Student: The target is a PadR N-terminal domain-containing transcription regulator, and the site is a mostly helical surface.

The target sequence is: MKISKELLKGSTSILLLSQLARGDLYGYELVKEIEKRSEGVFALKEGTLYPLLHALEAEQWVESYWSEQQGRKRKYYRITERGLKGLQEKKQEWQAYKVAVERVVGEGWA

The starting antibody Fv, numbered sequentially along each chain, is: VH: QVQLVQSGAEVKKPGASVKVSCKASGYTFTGYFIHWVRQAPGQGLEWMGYIMPKNGLAKYNEKFKGKATMTSDTSASTAYMELSSLRSDDTAVYYCARALDLLYQDLAYWGQGTTVTVSS VL: DIVMTQSPSTLSASVGDRVTITCKASQSIDDDLAWYQQKPGKAPKLLISDASTLQSGVPSRFSGSGSGTEFTLTISSLQPDDFATYFCQQDDSLPFTFGQGTKLEIK

Co-folded model of the target and the binder:
Amino acid sequence: MKISKELLKGSTSILLLSQLARGDLYGYELVKEIEKRSEGVFALKEGTLYPLLHALEAEQWVESYWSEQQGRKRKYYRITERGLKGLQEKKQEWQAYKVAVERVVGEGWA
Amino acid sequence: QVQLVQSGAEVKKPGASVKVSCKASGYTFTGYFIHWVRQAPGQGLEWMGYIMPKNGLAKYNEKFKGKATMTSDTSASTAYMELSSLRSDDTAVYYCARALDLLYQDLAYWGQGTTVTVSS
Amino acid sequence: DIVMTQSPSTLSASVGDRVTITCKASQSIDDDLAWYQQKPGKAPKLLISDASTLQSGVPSRFSGSGSGTEFTLTISSLQPDDFATYFCQQDDSLPFTFGQGTKLEIK
Repeated sequence: MKISKELLKGSTSILLLSQLARGDLYGYELVKEIEKRSEGVFALKEGTLYPLLHALEAEQWVESYWSEQQGRKRKYYRITERGLKGLQEKKQEWQAYKVAVERVVGEGWA
Repeated sequence: QVQLVQSGAEVKKPGASVKVSCKASGYTFTGYFIHWVRQAPGQGLEWMGYIMPKNGLAKYNEKFKGKATMTSDTSASTAYMELSSLRSDDTAVYYCARALDLLYQDLAYWGQGTTVTVSS
Repeated sequence: DIVMTQSPSTLSASVGDRVTITCKASQSIDDDLAWYQQKPGKAPKLLISDASTLQSGVPSRFSGSGSGTEFTLTISSLQPDDFATYFCQQDDSLPFTFGQGTKLEIK
């Protein structure tokens, strides 16, 4: 199932932040984990992933560093304390949105 | 109204450098990427990279690494691109452009372009 | 780099004609394609995003279609204001790349 880009605008940052809250990852790992956990529904492209990571870095919600793992130098991303607080706010906002949608649409759809 | 106003045309000799400015107005400057695109005479468009003004983080097309340096001054709402060690094949019109939004990098707003001419 | 190839390079047409410009990507870019119009001495203007989404203020005679590797821009009835050069651009992968352009001329 393909999710429209309009709907993705509201959820992509929460997806990235939630995965980084589990541990530091580099770009490929982020895409893989999100795709795996969403069962293929969210398949982020390089042209979307890196601008968003850079925007989160600009907000100081995420930081990056170089690390050598298994002989490869890779740029890892890490959620900050500010980012963790932002993630909690986004989760609360999402929950409120979900409840409101369910009230209008009717019976619990998820 | 979103507006990007670029600095005027430049004529330079090989080996010199040039710094093109792009002054933004009508929106929150720190909230959007600024892209740079070049167009050589009679040629198509080439994406050079983008910068996030809030923290100066830039991503370059590998073709222009070492040639172009993108910076910004948030107090002046202005982005800059410096081209170093100019050669005749750097002659082009250079555009700044703002993306449509943070998620999608479609270039909705363009500066008027800055012609840089490199002649021996 | 993803290579974007436009055809034709030059197209001659008359006011009122229906024209189609094709853009082909060297690998799948899903629907991550934009179309731009550029007139001489002017900056490009975004016409269509996401292969088919018409931008605000762009006349409805412009439409886009396609996905994967092949895309089209269609102008249903040419107006004098439409004679320009058209570029496609992919924003699926870095570096972002443009097609070489299609010049639309008066016949």

What does the site offer?

Tutor: It has lysines at 2, 5, 9 and 45, and a helical stretch from Glu46 to Glu59 that presents Tyr50, Pro51, His54 and Ala58. The structures are computed, so every effect on binding is a prediction rather than a measurement.

Student: The first trial puts phenylalanine in place of heavy Asp101, glutamate in place of heavy Tyr104 and tryptophan in place of light Asp92. The aspartates pair with target Lys9 and Lys45 respectively, and the tyrosine lies against Lys5 and Lys9. What happens?

Tutor: The variant ranks lower than the start, which remains the parent sequence, the best so far. It has no reliable pose. Lost charge pairing is a plausible cause, but no single mutation can be blamed.

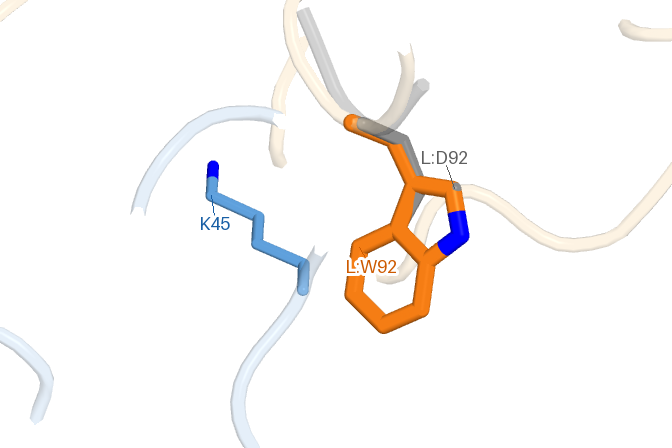
Tryptophan in place of light Asp92 near target Lys45, with the old side chain gray, the new one orange and the target blue. Here and below, any dashes link polar atoms that lie close in one sampled model; only those that persist from model to model count as bonds in the text.

Student: What about leucine in place of heavy Asn55, which touches target Ala58?

Tutor: That scores far below the parent sequence. Its placement is uncertain, and the modest original contact doesn't explain so large a drop.

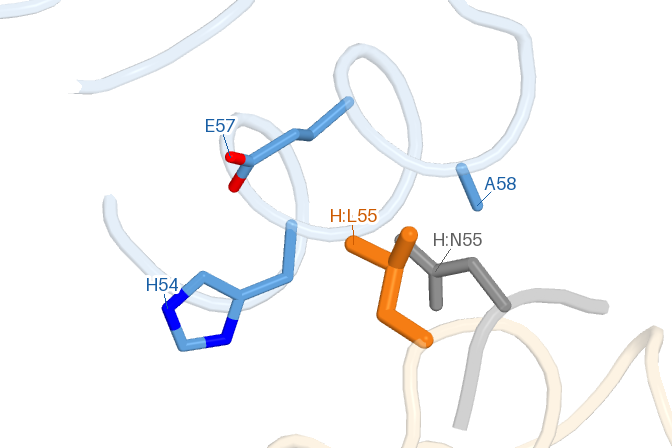
Leucine in place of heavy Asn55, beside target His54, Glu57 and Ala58.

Student: Heavy Lys54 rests against target Ala58 and forms a salt bridge with Glu59. How does isoleucine fare there?

Tutor: It is predicted to bind far worse. No dependable pose emerges, but isoleucine cannot pair with a carboxylate, so the missing charge probably matters.

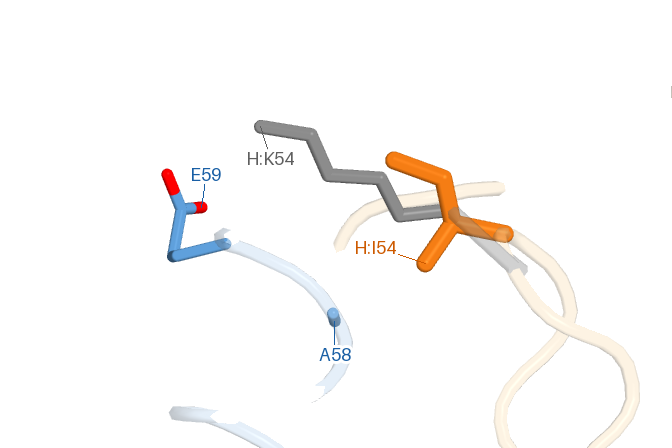
Isoleucine in place of heavy Lys54, near target Ala58 and Glu59.

Student: And lysine in place of light Leu94? The leucine contacts target Glu46 and Tyr50, and its backbone hydrogen-bonds to Glu46.

Tutor: It comes out far behind in the prediction, with its contacts unresolved. Despite the nearby glutamate, this position may need nonpolar surface more than a positive charge.

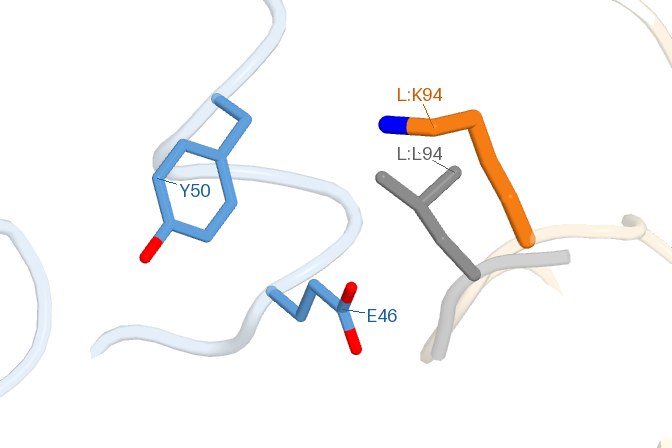
Lysine in place of light Leu94, beside target Glu46 and Tyr50.

Student: Next is tyrosine in place of heavy Asp106, which has no consistent contact with the target.

Tutor: This is expected to be a stronger binder, and it becomes the parent sequence. The tyrosine hydrogen-bonds to target Lys5. Its longer reach may help, as may removing an acid that had no steady partner on the target.

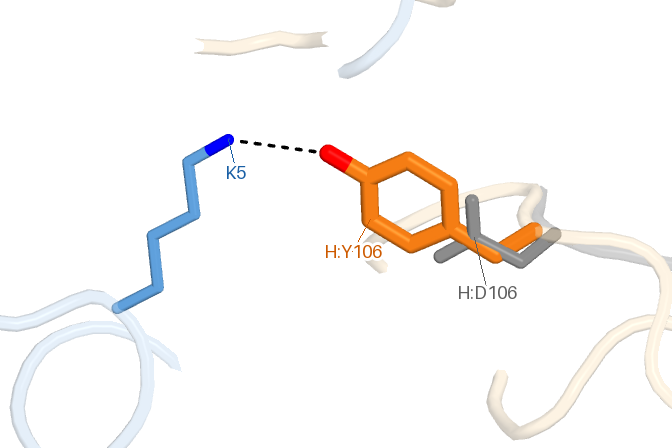
Tyrosine in place of heavy Asp106, near target Lys5.

Student: How about valine in place of light Asp91, which only grazes target Gly47?

Tutor: It ranks higher and is carried forward. Valine also just brushes Gly47, while heavy Leu103 gains contact with target Leu52. Burying an unpaired charge is costly, so removing the aspartate may help neighboring loops settle against the target.

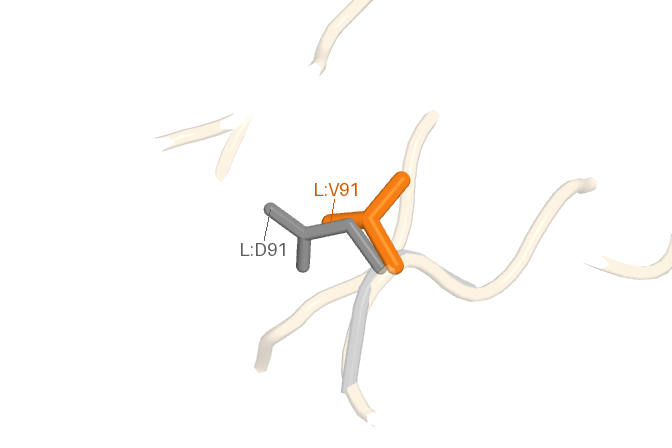
Valine in place of light Asp91, with no target residue close enough to draw.

Student: Heavy Tyr50 sits against target Pro51 and His54, hydrogen-bonding to the histidine. What does threonine do in its place?

Tutor: The design scores far below the parent sequence and cannot be placed with confidence. Threonine keeps a hydroxyl, but is probably too short to supply either the bond or the ring's packing.

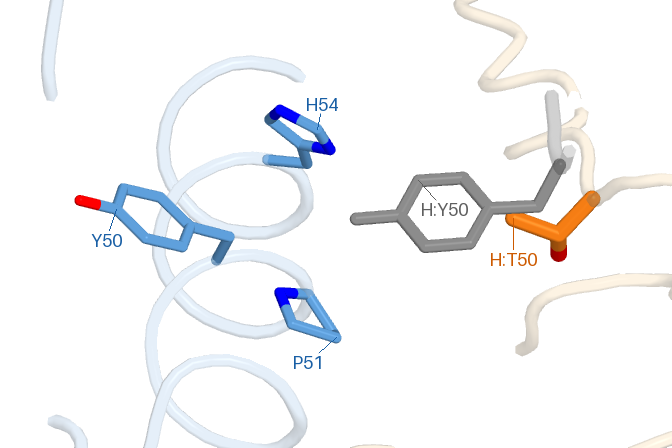
Threonine in place of heavy Tyr50, near target Tyr50, Pro51 and His54.

Student: And asparagine in place of heavy Phe33, which also meets target Pro51 and His54?

Tutor: That is expected to be a much weaker binder. The pose is uncertain, but a small polar amide likely cannot replace a broad aromatic face against those two rings.

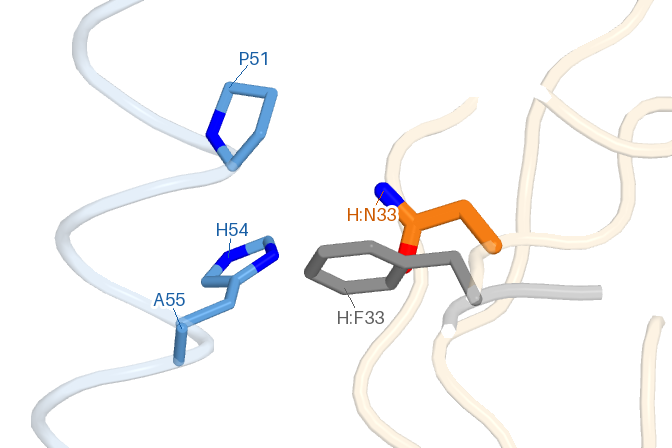
Asparagine in place of heavy Phe33, beside target Pro51, His54 and Ala55.

Student: Another trial combines threonine in place of heavy Leu103 with tyrosines in place of light Val91 and Leu94. Leu103 touches target Lys9, Thr12, Thr48 and Leu52, Val91 grazes Gly47, and Leu94 meets Glu46 and Tyr50. How does it compare?

Tutor: It comes out ahead in the prediction, and all three mutations join the parent sequence. Heavy Thr103 keeps only target Lys9 and Leu52, and light Tyr91 skims Lys5 and Gly47. Light Tyr94 retains the leucine's contacts and adds Pro51, while heavy Tyr106 loses its hydrogen bond to Lys5. A ring against proline could explain the gain, but the credit cannot be divided.

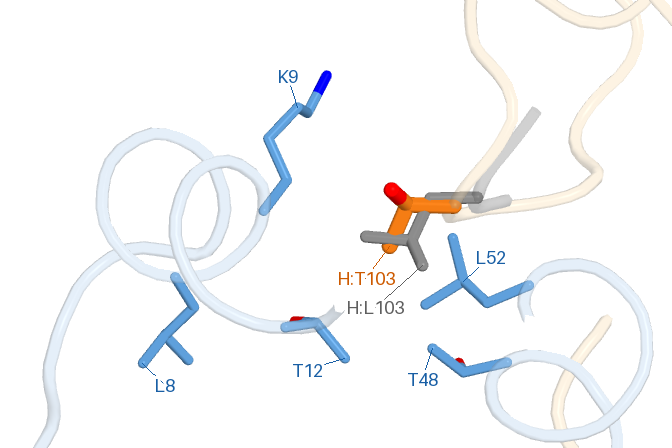
Threonine in place of heavy Leu103, among target Leu8, Lys9, Thr12, Thr48 and Leu52.

Student: Now take threonine in place of heavy Tyr104, tyrosine in place of light Asp30 and leucine in place of light Asp50. Tyr104 lies along target Lys5 and Lys9, while Asp30 pairs with Lys45 and Asp50 with Lys5.

Tutor: The combination ranks far lower, without a trustworthy pose. It removes two acids and a ring from around the target's lysines, and any of those losses could contribute.

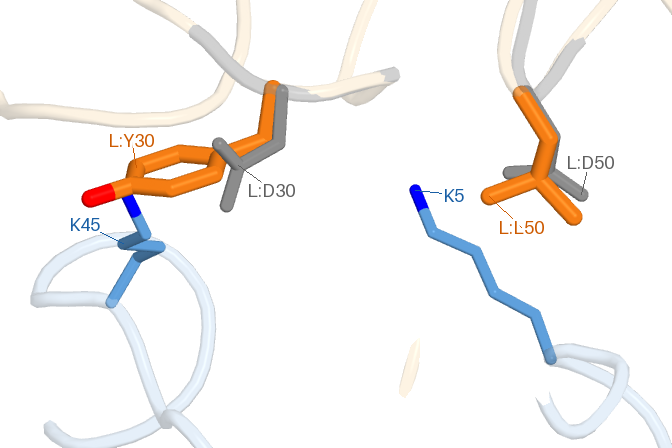
Tyrosine in place of light Asp30 and leucine in place of light Asp50, overlaid on the earlier pose near target Lys5 and Lys45.

Student: What of asparagine in place of heavy Leu102, which contacts target Ala55?

Tutor: It is predicted to bind much worse. Asparagine makes only glancing contact with target Pro51, Leu52 and Ala55. That nonpolar patch probably offers an amide little in return for shedding its water.

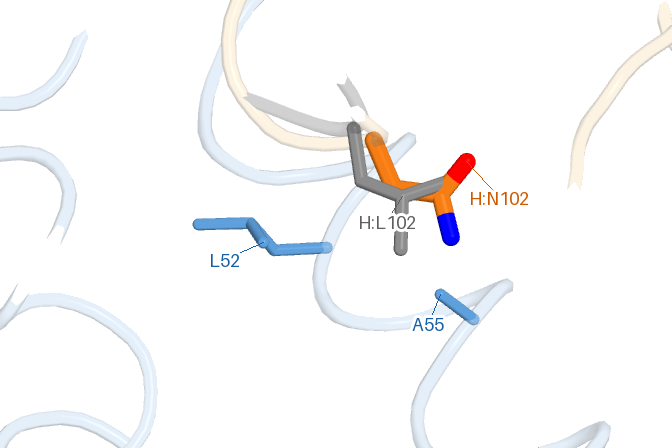
Asparagine in place of heavy Leu102, near target Leu52 and Ala55.

Student: Consider leucine in place of heavy Tyr50, methionine in place of heavy Lys54 and histidine in place of light Tyr94. Heavy Tyr50 meets target Pro51 and His54, Lys54 pairs with Glu59, and Tyr94 covers target Glu46, Tyr50 and Pro51.

Tutor: Together they score far below the parent sequence, and the new contacts are unclear. Losing the heavy-chain ring and charge fits the earlier single mutations at those positions, so the histidine's own effect is unknown.

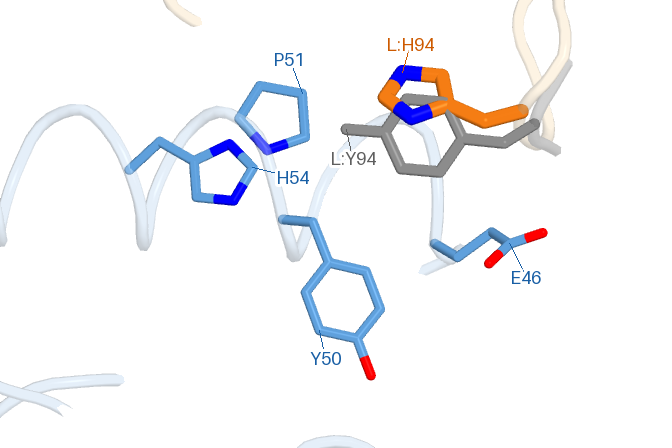
Histidine in place of light Tyr94, overlaid on the earlier pose near target Glu46, Tyr50, Pro51 and His54.

Student: What about valine in place of heavy Leu57, phenylalanine in place of heavy Tyr106 and tryptophan in place of light Tyr94? Leu57 touches target His54, Tyr106 now has no steady partner, and Tyr94 has the contacts just described.

Tutor: This variant comes out behind in the prediction. Neither heavy Val57 nor Phe106 holds a target contact, while light Trp94 keeps the tyrosine's contacts and adds His54. Shortening the leucine might cost more than the larger ring returns, though the trial doesn't separate them.

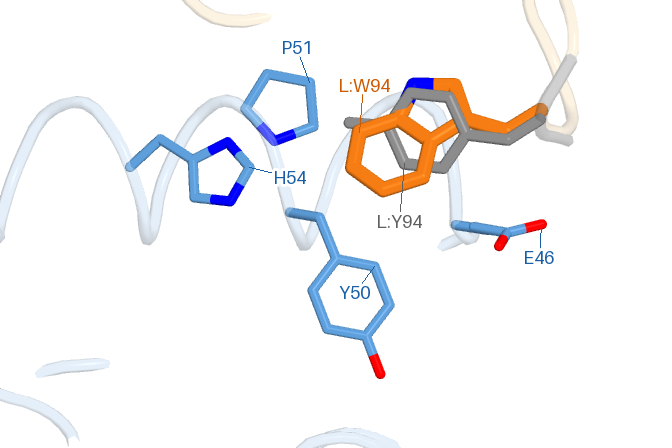
Tryptophan in place of light Tyr94, beside target Glu46, Tyr50, Pro51 and His54.

Student: And methionine in place of heavy Tyr50, the partner of target Pro51 and His54?

Tutor: It ranks far lower. Methionine leans on target Tyr50 instead, giving up Pro51 and His54. Heavy Met52 also loses target Ala58, although light Tyr94 picks up Gly47. A flexible nonpolar chain seems a poor substitute for a rigid ring with a hydroxyl.

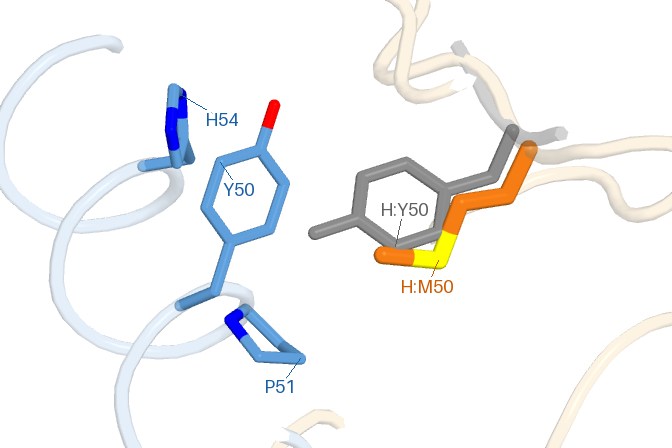
Methionine in place of heavy Tyr50, near target Tyr50, Pro51 and His54.

Student: Next come lysine in place of heavy Asn55, asparagine in place of heavy Leu57 and tyrosine in place of light Asp92. Asn55 touches target Ala58, and Leu57 touches His54. Asp92 pairs with Lys45 and shares a backbone hydrogen bond with Gly47.

Tutor: The result is expected to be a much weaker binder, with no convincing pose. Each position has changed in an earlier unfavorable trial, so the cost may be shared.

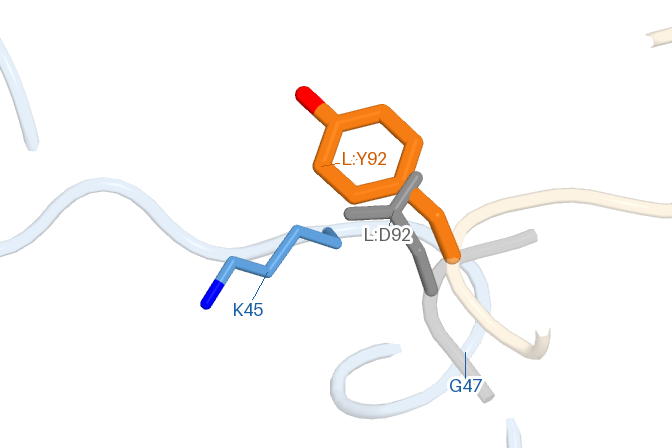
Tyrosine in place of light Asp92, beside target Lys45 and Gly47.

Student: What does tyrosine in place of light Asp92 do alone, starting from those same contacts?

Tutor: It scores below the parent sequence, though less severely than the combination, which suggests the heavy-chain mutations add to that loss. Tyrosine still lies against target Lys45 and keeps the backbone bond to Gly47, but the salt bridge disappears, as does the one from light Asp30. Packing apparently cannot replace charge here.

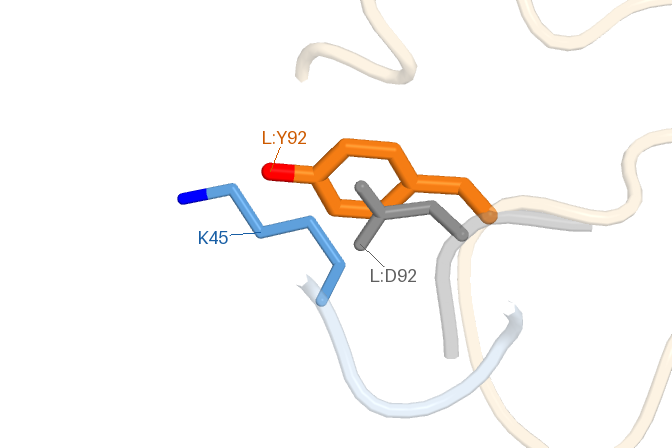
Tyrosine in place of light Asp92, near target Lys45.

Student: Which design ranks highest overall?

Tutor: The one from the ninth trial, carrying heavy Thr103 and Tyr106 with light Tyr91 and Tyr94. It is predicted to bind far better than the start, and confidence in its modeled interface is moderate.

Its sequence is: VH: QVQLVQSGAEVKKPGASVKVSCKASGYTFTGYFIHWVRQAPGQGLEWMGYIMPKNGLAKYNEKFKGKATMTSDTSASTAYMELSSLRSDDTAVYYCARALDLTYQYLAYWGQGTTVTVSS VL: DIVMTQSPSTLSASVGDRVTITCKASQSIDDDLAWYQQKPGKAPKLLISDASTLQSGVPSRFSGSGSGTEFTLTISSLQPDDFATYFCQQYDSYPFTFGQGTKLEIK

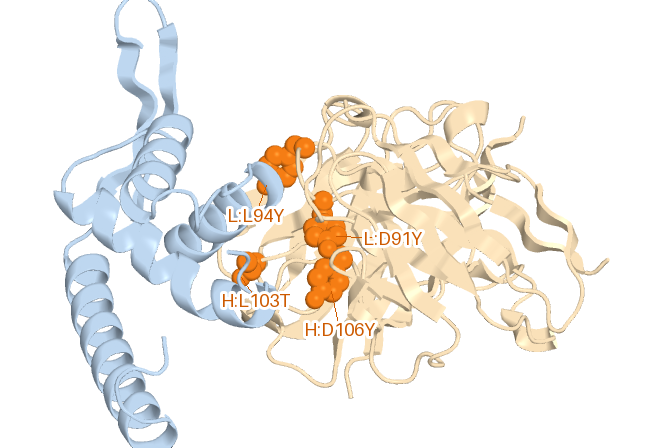
The whole final complex, with the target pale blue, the binder pale orange and side chains that differ from the start as orange spheres.

Student: So what does this target want from a binder?

Tutor: The predictions favor acids facing its lysines: light Asp30 and Asp92 at Lys45, light Asp31 at Lys2 and Lys5, light Asp32 and Asp50 at Lys5, and heavy Asp101 at Lys9. Of these, only Asp92 is changed alone. Heavy Lys54 supplies the positive partner for target Glu59.

Along the helix, they favor aromatic heavy Phe33 and Tyr50 against target Pro51 and His54, nonpolar heavy Leu102 against Ala55, and keeping heavy Asn55 beside Ala58. Uncharged residues rank above aspartate at heavy 106 and light 91, while light Tyr94 and heavy Thr103 have support only as part of a combination.

The changes to avoid are breaking the salt bridges, replacing the rings at heavy 33 and 50, and putting a polar amide at heavy 102 or a lysine at light 94.